# Minibinder substitutions against a Roadblock/LAMTOR2 domain

The target is a Roadblock/LAMTOR2 domain-containing protein from Acidobacteriota.

Target sequence: MSFAEVLTEVRECAGVSVTAISDRDGIPVECWGGEGGESEELLAEYSTFLREVTTANRELQLGELEQIVVAAERKIVLITNITGTYFLMTVVGRDGNPGKARFASRVAASRLRQDFV

Starting binder sequence: SEEESKDEALKRLIAIFKFLLLLQAKRGGGKAEDISKIEVIIYNGNGSEEAEEKISKAVREAEEEISS

Backbone model:
Amino acid sequence: MSFAEVLTEVRECAGVSVTAISDRDGIPVECWGGEGGESEELLAEYSTFLREVTTANRELQLGELEQIVVAAERKIVLITNITGTYFLMTVVGRDGNPGKARFASRVAASRLRQDFV
Amino acid sequence: SEEESKDEALKRLIAIFKFLLLLQAKRGGGKAEDISKIEVIIYNGNGSEEAEEKISKAVREAEEEISS
């Protein structure tokens, strides 16, 4: 299954407005959605956050980071680990189906991991 | 020592949560009171309840430091 097909399944979840595959420096491999540079800003900010949380998890021996969920009043940002180098970002509105989007993101990240090995 | 290193890692995690919470509040309206409307959950592959509790505590401490 191609990157585009994998991301399409996530995009089709109700309320999803952004999906992106990025490296840990916030450089996108694939990106869909967002306006006015929103996805670039989010990727830069969350890549830094992801890197710092990953380091702290390792130092605290809390296990391998799998997913971060940042739920605000109207939107939820899902940061899903693919590999040590890449992550999947999904932005979904609370008026859609965030639970389905979270599950789809985990499935997508798992399938994508096979392509980066 | 390992205990000192782990204490520093926890303080670093709290600081990271403060940064994220403030950044997302700014996007939502730029007010500190909007922090209480943001929830951060971190899932680790090992599924340890101890790990999730430590992370939840760090988020709460970050929220308290911002709100004080």
């Amino acid at each position: 299954m191609s990157f585009a097909e994998v991301l399409t399944e996530v995009r089709e979840c109700a309320g999803v407005s952004v999906t992106a595959i990025s490296d840990r420096d916030g450089i996108p491999v694939e990106c869909w959605g967002g306006e006015g540079g929103e996805s670039e800003e989010l990727l830069a900010e969350y890549s830094t956050f992801l890197r710092e949380v990953t380091t702290a998890n390792r130092e605290l021996q809390l296990g391998e980071l799998e997913q971060i969920v940042v739920a605000a009043e109207r939107k939820i940002v899902l940061i899903t680990n693919i590999t040590g180098t890449y992550f999947l970002m999904t932005v979904v509105g609370r008026d859609g189906n965030p639970g389905k989007a979270r599950f789809a993101s985990r499935v997508a990240a798992s399938r994508l991991r096979q392509d980066f090995v | 020592s390992e205990e000192e290193s782990k204490d520093e890692a926890l303080k670093r995690l709290i600081a990271i949560f403060k940064f994220l919470l403030l950044l997302q509040a700014k996007r939502g309206g730029g007010k500190a009171e909007d922090i209480s409307k943001i929830e951060v959950i971190i899932y680790n592959g090992n599924g340890s309840e101890e790990a999730e509790e430590k992370i939840s505590k760090a988020v709460r401490e970050a929220e308290e430091e911002i709100s004080s």

Every structure and binding call here comes from prediction, and none has been measured.

## The binder's strand and its neighbors

The first mutant combines I38->Y and I42->G. Binder I38, in the loop before the strand, rests on target A72, and strand residue I42 packs against target V53 and I68. Predicted binding is greatly weakened relative to the incumbent, the best design so far, which here is the starting binder. The mutant has no reliable pose. Glycine removes a hydrophobic anchor and favors strands poorly, while tyrosine may crowd the loop, so either could be responsible.

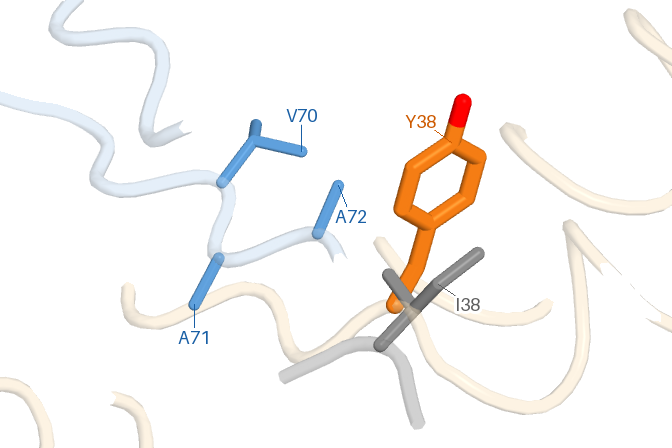
I38->Y near target V70, A71 and A72, with the old side chain gray, the new one orange and target residues blue. Dashes in these pictures mark polar contacts in a single prediction; the text follows the consensus of the predictions, so the two can differ.

Next come L20->I and V40->I. Binder L20, in helix 1, touches target Y46, F49 and V70, and strand residue V40 also meets V70. Together the substitutions probably impair binding, and the model cannot place the binder with confidence. Both keep their hydrophobic character, which suggests a problem of shape around V70, though the pair does not show which is at fault.

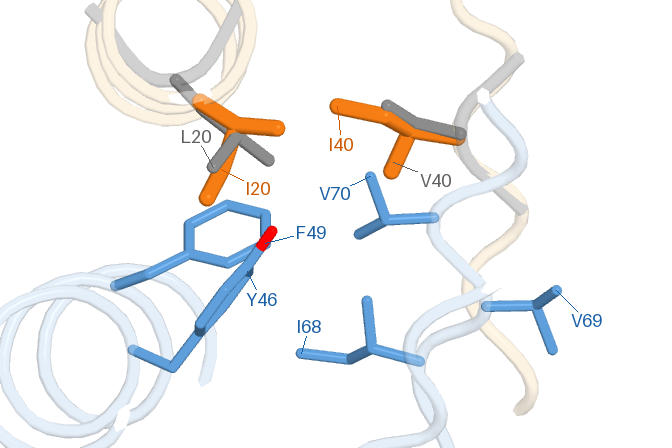
V40->I and L20->I with target Y46, F49, I68, V69 and V70.

## Helix 1 and the target's helical face

L13->Q replaces a binder leucine that lies against target V53 and A56. The expected result is worse binding, with no dependable pose. Glutamine is close to leucine in size, but its amide would find no hydrogen-bond partner in those nonpolar side chains.

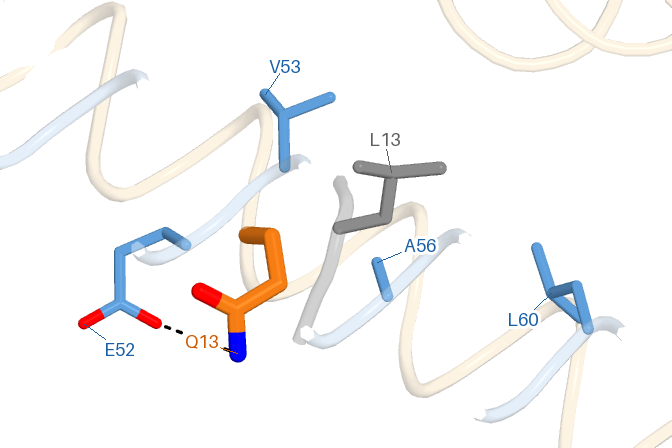
L13->Q beside target E52, V53, A56 and L60.

L13->S puts a small polar residue at the same contact with target V53 and A56. This reads as a probable loss in affinity, and the docking is again uncertain. Serine presumably leaves much of the space that leucine filled empty.

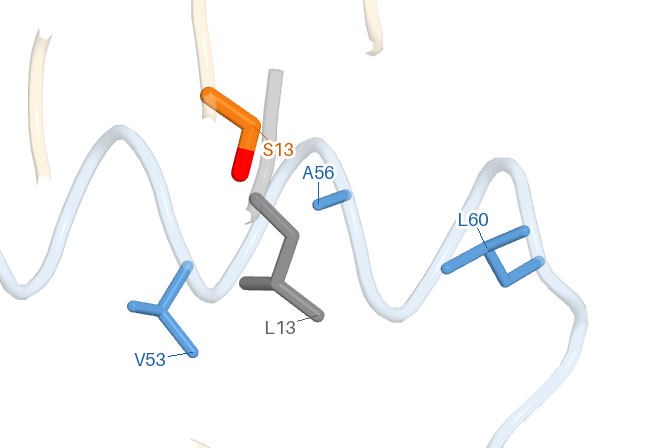
L13->S laid onto the earlier design's pose, with target V53, A56 and L60.

F17->N is paired with K54->M. Binder F17 packs against target F49, while K54, in helix 2, only grazes target L62. With both introduced, the design is predicted to be a weaker binder, and no clear complex emerges. Losing the contact between aromatic rings is the more obvious explanation, but neither substitution is tested alone.

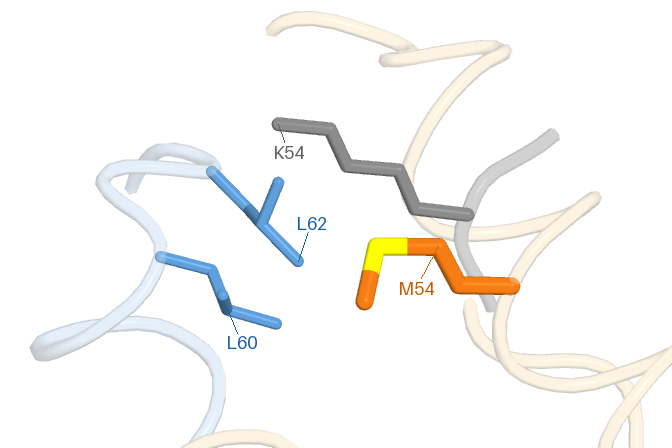
K54->M near target L60 and L62.

L13->K brings a positive charge to the binder position facing target V53 and A56. The computed call is weakened binding relative to the incumbent, without a trustworthy pose. Glutamine, serine and lysine differ in size and charge yet all fall short, so the position seems to need a hydrophobic side chain.

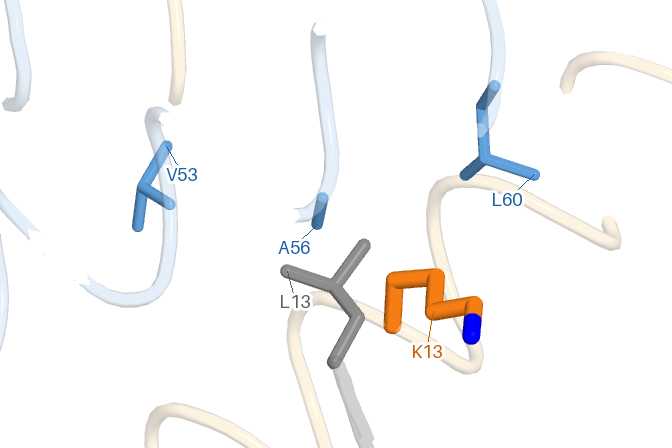
L13->K with target V53, A56 and L60.

I16->F enlarges a binder side chain that sits against target F49 and E52. It probably impairs binding, and the binder's placement becomes unreliable. Hydrophobicity alone is evidently not enough, and a rigid ring may not fit where the branched isoleucine does.

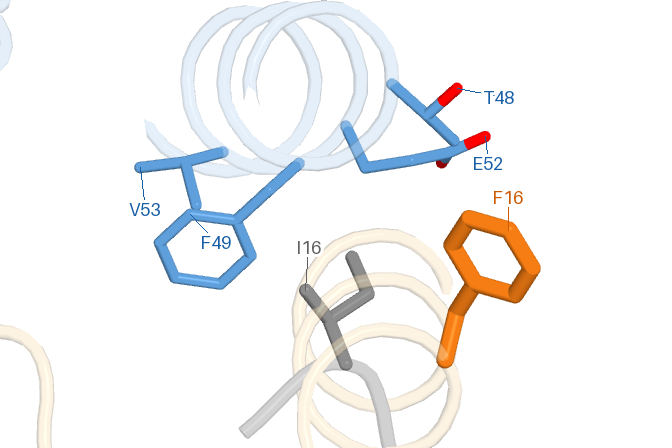
I16->F laid onto the earlier design's pose, with target T48, F49, E52 and V53.

## The strand's far end and the connecting loop

G45->S adds a side chain at the end of the binder's strand, where glycine makes a backbone hydrogen bond with target E64. The prediction is likely better binding. Serine keeps that bond, and its hydroxyl also bonds to the E64 backbone, plausibly securing the end of the strand pairing. This mutant becomes the incumbent.

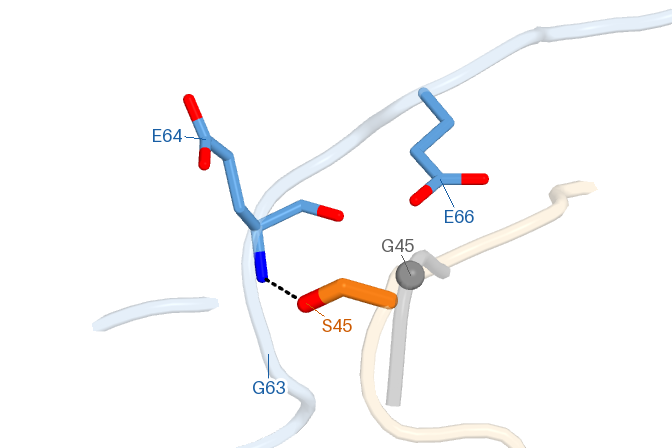
G45->S beside target G63, E64 and E66.

I38->V shortens the binder loop residue that rests on target A72. The model points to a loss in affinity. Valine still touches A72, but binder Q24 no longer packs on target Y46. The missing methyl group may help support the neighboring helix. The incumbent keeps I38.

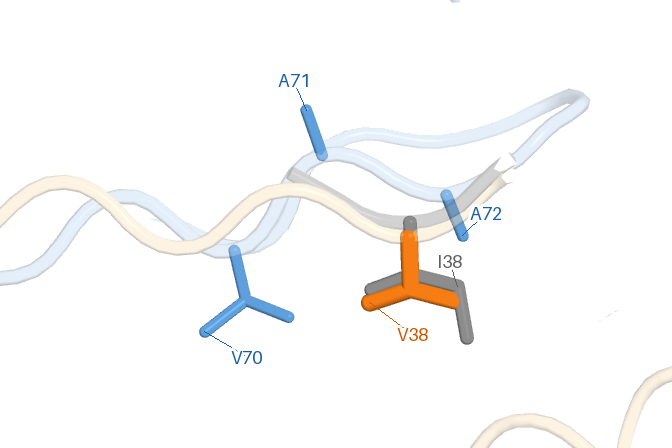
I38->V with target V70, A71 and A72.

G29->W places a large ring in the loop after binder helix 1, where glycine has no lasting contact with the target. Once it is introduced, the design is expected to bind more tightly. Tryptophan packs against target L42, K75 and V77 and hydrogen-bonds to target E38. It appears to extend the interface onto unused surface, combining a broad nonpolar face with a hydrogen-bond donor. The new incumbent carries W29 and S45.

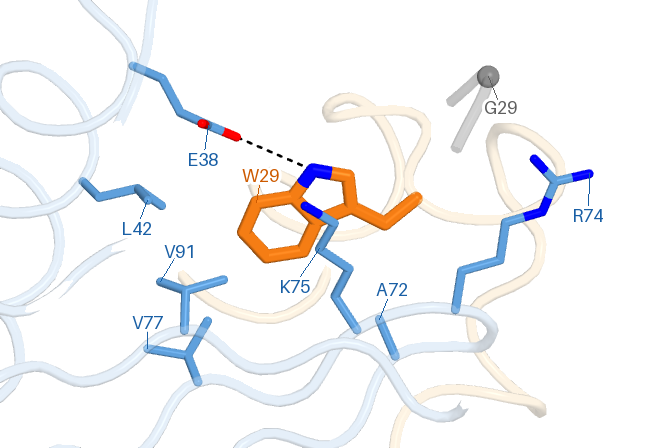
G29->W, with the old binder laid onto the new pose, among target E38, L42, A72, R74, K75, V77 and V91.

## Helix 1's ends and the paired strand

A9->K comes with I42->F. Binder A9 lies against target E59 and L60, and I42 against target V53 and I68. Modelled binding is sharply weakened relative to the incumbent, and no convincing pose is found. Either larger residue could overfill its site. Both mutants that change I42 fare very poorly, which hints at a strict size preference, but each carries another substitution.

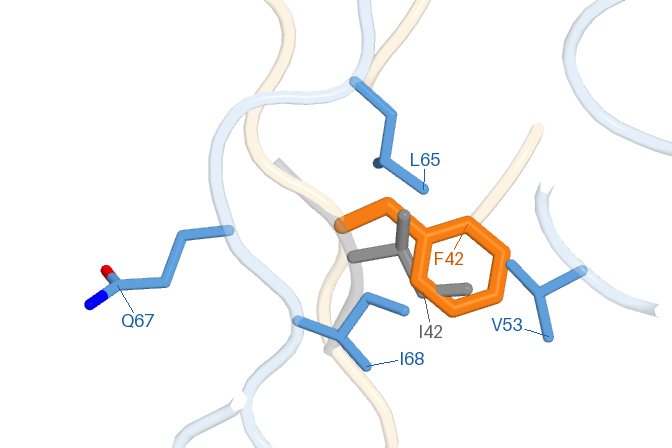
I42->F with target V53, L65, Q67 and I68.

R27->M removes the charge from a binder arginine that forms salt bridges with target E41 and E45 and packs on target L42. It probably impairs binding severely, and the model no longer settles on a pose. Methionine could mimic the arginine's nonpolar stem but cannot pair with glutamate, so the charge is likely what this acidic patch needs.

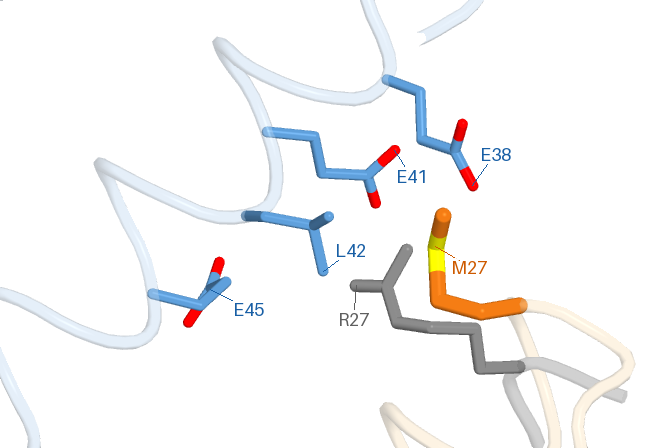
R27->M facing target E38, E41, L42 and E45.

The next mutant carries A9->M and L23->R. Binder A9 touches target E59 and L60, and L23 packs on target E45. The forecast is worse binding. Yet M9 keeps its contacts and reaches target T55 and A56, while R23 retains the packing and forms salt bridges with target E41 and E45. These gains do not explain the result. R23 might compete with binder R27 for the same glutamates, or M9 might crowd the helix. Neither is kept.

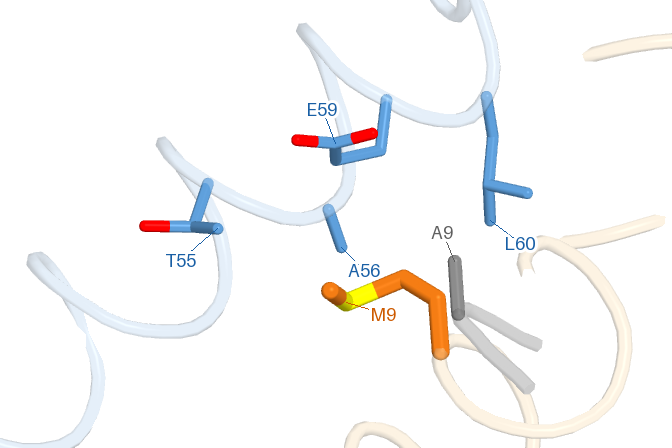
A9->M with target T55, A56, E59 and L60.

E39->W changes a binder strand residue whose backbone hydrogen-bonds to target A71. The predicted loss in affinity is large, and the complex cannot be modelled confidently. A backbone bond does not in itself require glutamate, so the earlier contact leaves this unexplained. The ring's bulk or the lost negative charge could matter.

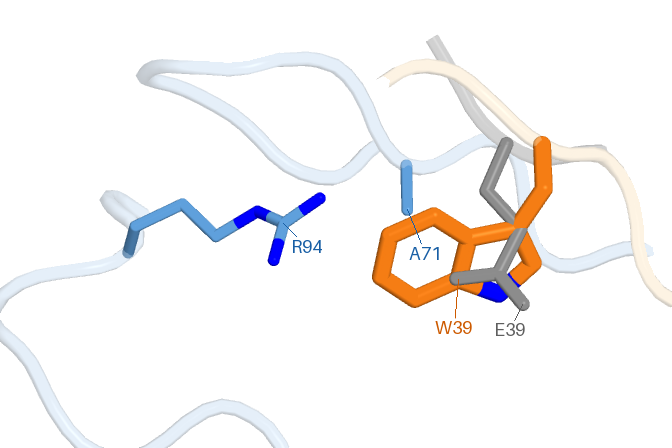
E39->W near target A71 and R94.

K6->W swaps a lysine near the start of binder helix 1, where it leans on target L60. With tryptophan there, the design is modelled as a weaker binder. W6 still meets L60, but binder A9 loses its contact with target E59, and binder W29 its hydrogen bond to target E38. The ring gains no new partner and may nudge the helix out of position.

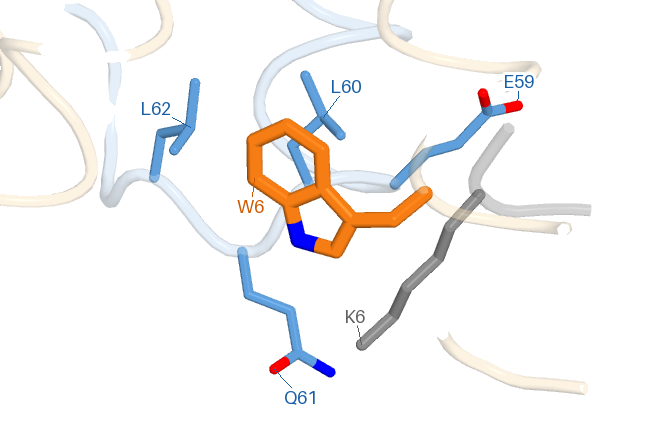
K6->W beside target E59, L60, Q61 and L62.

## Around target Y46 and A72

L20->I returns on its own, at a binder position that now packs against target Y46 and F49. Predicted binding is greatly improved relative to the incumbent. Isoleucine keeps both contacts, and binder F19 gains one with target T48. Branching closer to the backbone may seat the helix better against the aromatic rings. The earlier setback with V40->I could therefore reflect that partner substitution, although that mutant also lacked W29 and S45. I20 joins them in the incumbent.

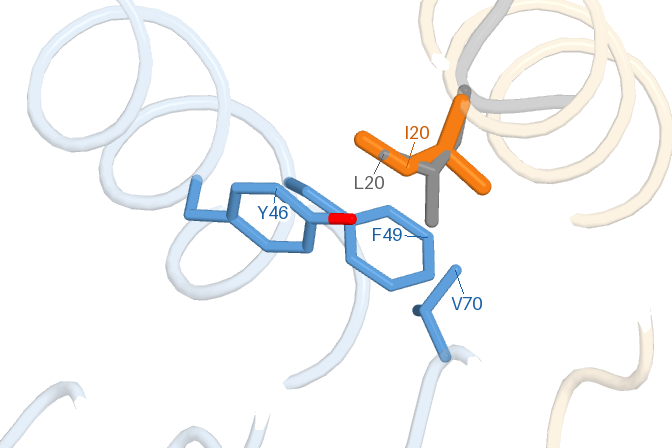
L20->I with target Y46, F49 and V70.

I38->V is tried in this new background, again shortening the binder residue that touches target A72. It probably impairs binding by a wide margin. Valine retains the A72 contact and binder L13 picks up target V53, but binder F19 loses target T48. In both backgrounds, then, this small change disturbs helix 1 contacts, suggesting that the full isoleucine helps hold the helix in place.

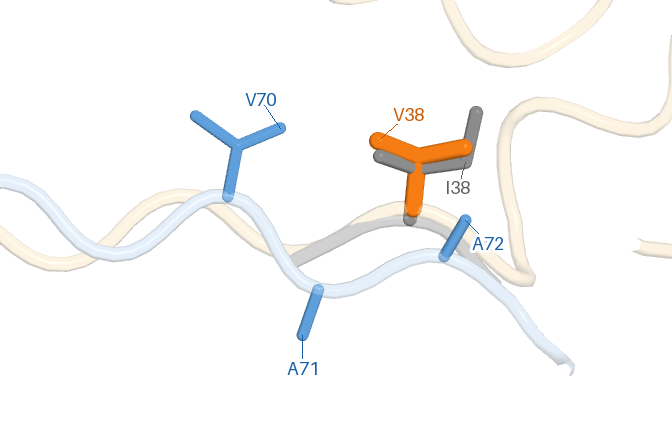
I38->V beside target V70, A71 and A72.

Q24->L replaces a binder glutamine that hydrogen-bonds to target E45 and Y46 and also packs on Y46. Binding is expected to be much worse. Leucine touches target Y46 and V70 but cannot make the hydrogen bonds. Elsewhere, binder K6, F19 and N44 lose their packing on target L60, T48 and G63, respectively. The amide likely helps align the binder in a way that nonpolar contact cannot. Q24 stays.

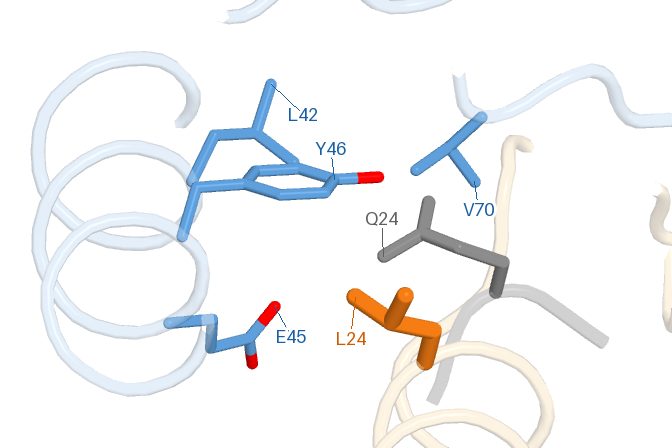
Q24->L among target L42, E45, Y46 and V70.

E8->R is combined with G30->V. Binder E8, in helix 1, has no persistent target contact, and loop residue G30 only brushes target E73. The computed verdict is a gain in affinity. R8 likewise makes no steady contact, and V30 just skims target A72 and E73. Binder L13 gains packing on target V53 and Q24 shifts its packing from target Y46 to A72, while binder F19 and V40 lose target T48 and V70. These exchanges offer no clear explanation. A stiffer loop or a more positive charge facing an acidic target could help, but neither substitution can be credited alone. Both are carried forward.

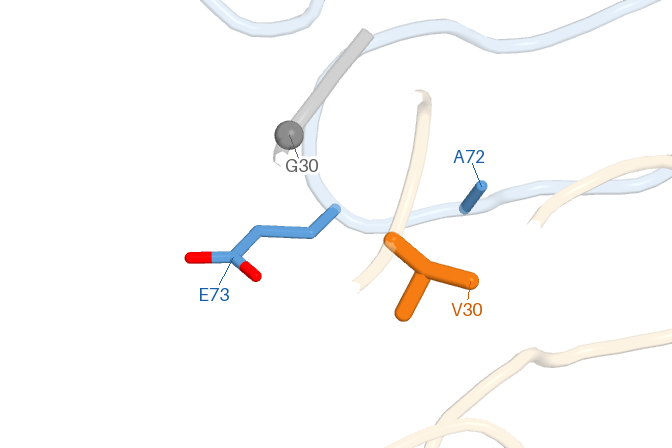
G30->V, with the old binder laid onto the new pose, near target A72 and E73.

## The whole interface

The best design overall carries E8->R, L20->I, G29->W, G30->V and G45->S. It is predicted to bind far better than the starting binder, with a confidently modelled interface.

Final binder sequence: SEEESKDRALKRLIAIFKFILLLQAKRGWVKAEDISKIEVIIYNSNGSEEAEEKISKAVREAEEEISS

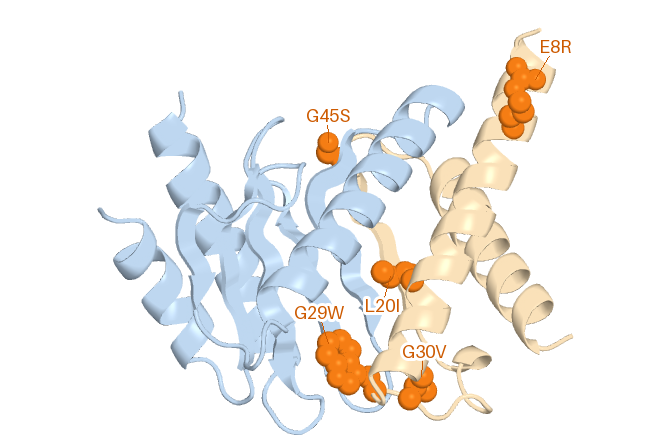
The final complex, with the target pale blue, the binder pale orange and side chains that differ from the start as orange spheres.

The predictions favor a binder that lays a helix along the target's helical face and pairs a strand with its exposed strand edge. The helix needs closely fitted hydrophobic side chains: L13 against target V53 and A56, I16 against F49 and E52, and I20 against Y46 and F49. Binder F17 also covers target F49, though its role is not isolated. Polar residues are preferred further along, with binder Q24 hydrogen-bonding to target Y46 and R27 pairing with target E41 and E45.

In the loop, the predictions favor a large aromatic at binder position 29 and isoleucine at 38, against target A72. In the final model, W29 covers target L42, K75, V77 and V91 and makes backbone bonds with E73 and R74, while its earlier bond to E38 is absent. On the strand, the backbones of binder E39, I41, Y43 and S45 pair with target A71, V69, Q67, E66 and E64. Binder I42 supplies hydrophobic packing on target V53 and I68, and the small hydroxyl side chain of S45 bonds to target E64 and E66.

The predictions argue against polar or charged residues at binder position 13, large rings at 6, 16 and 39, valine at 38, and nonpolar replacements for Q24 or R27. Changing I42 also looks risky. Added bulk does best where it reaches uncovered target surface, while positions already in contact mostly favor keeping their size and chemistry.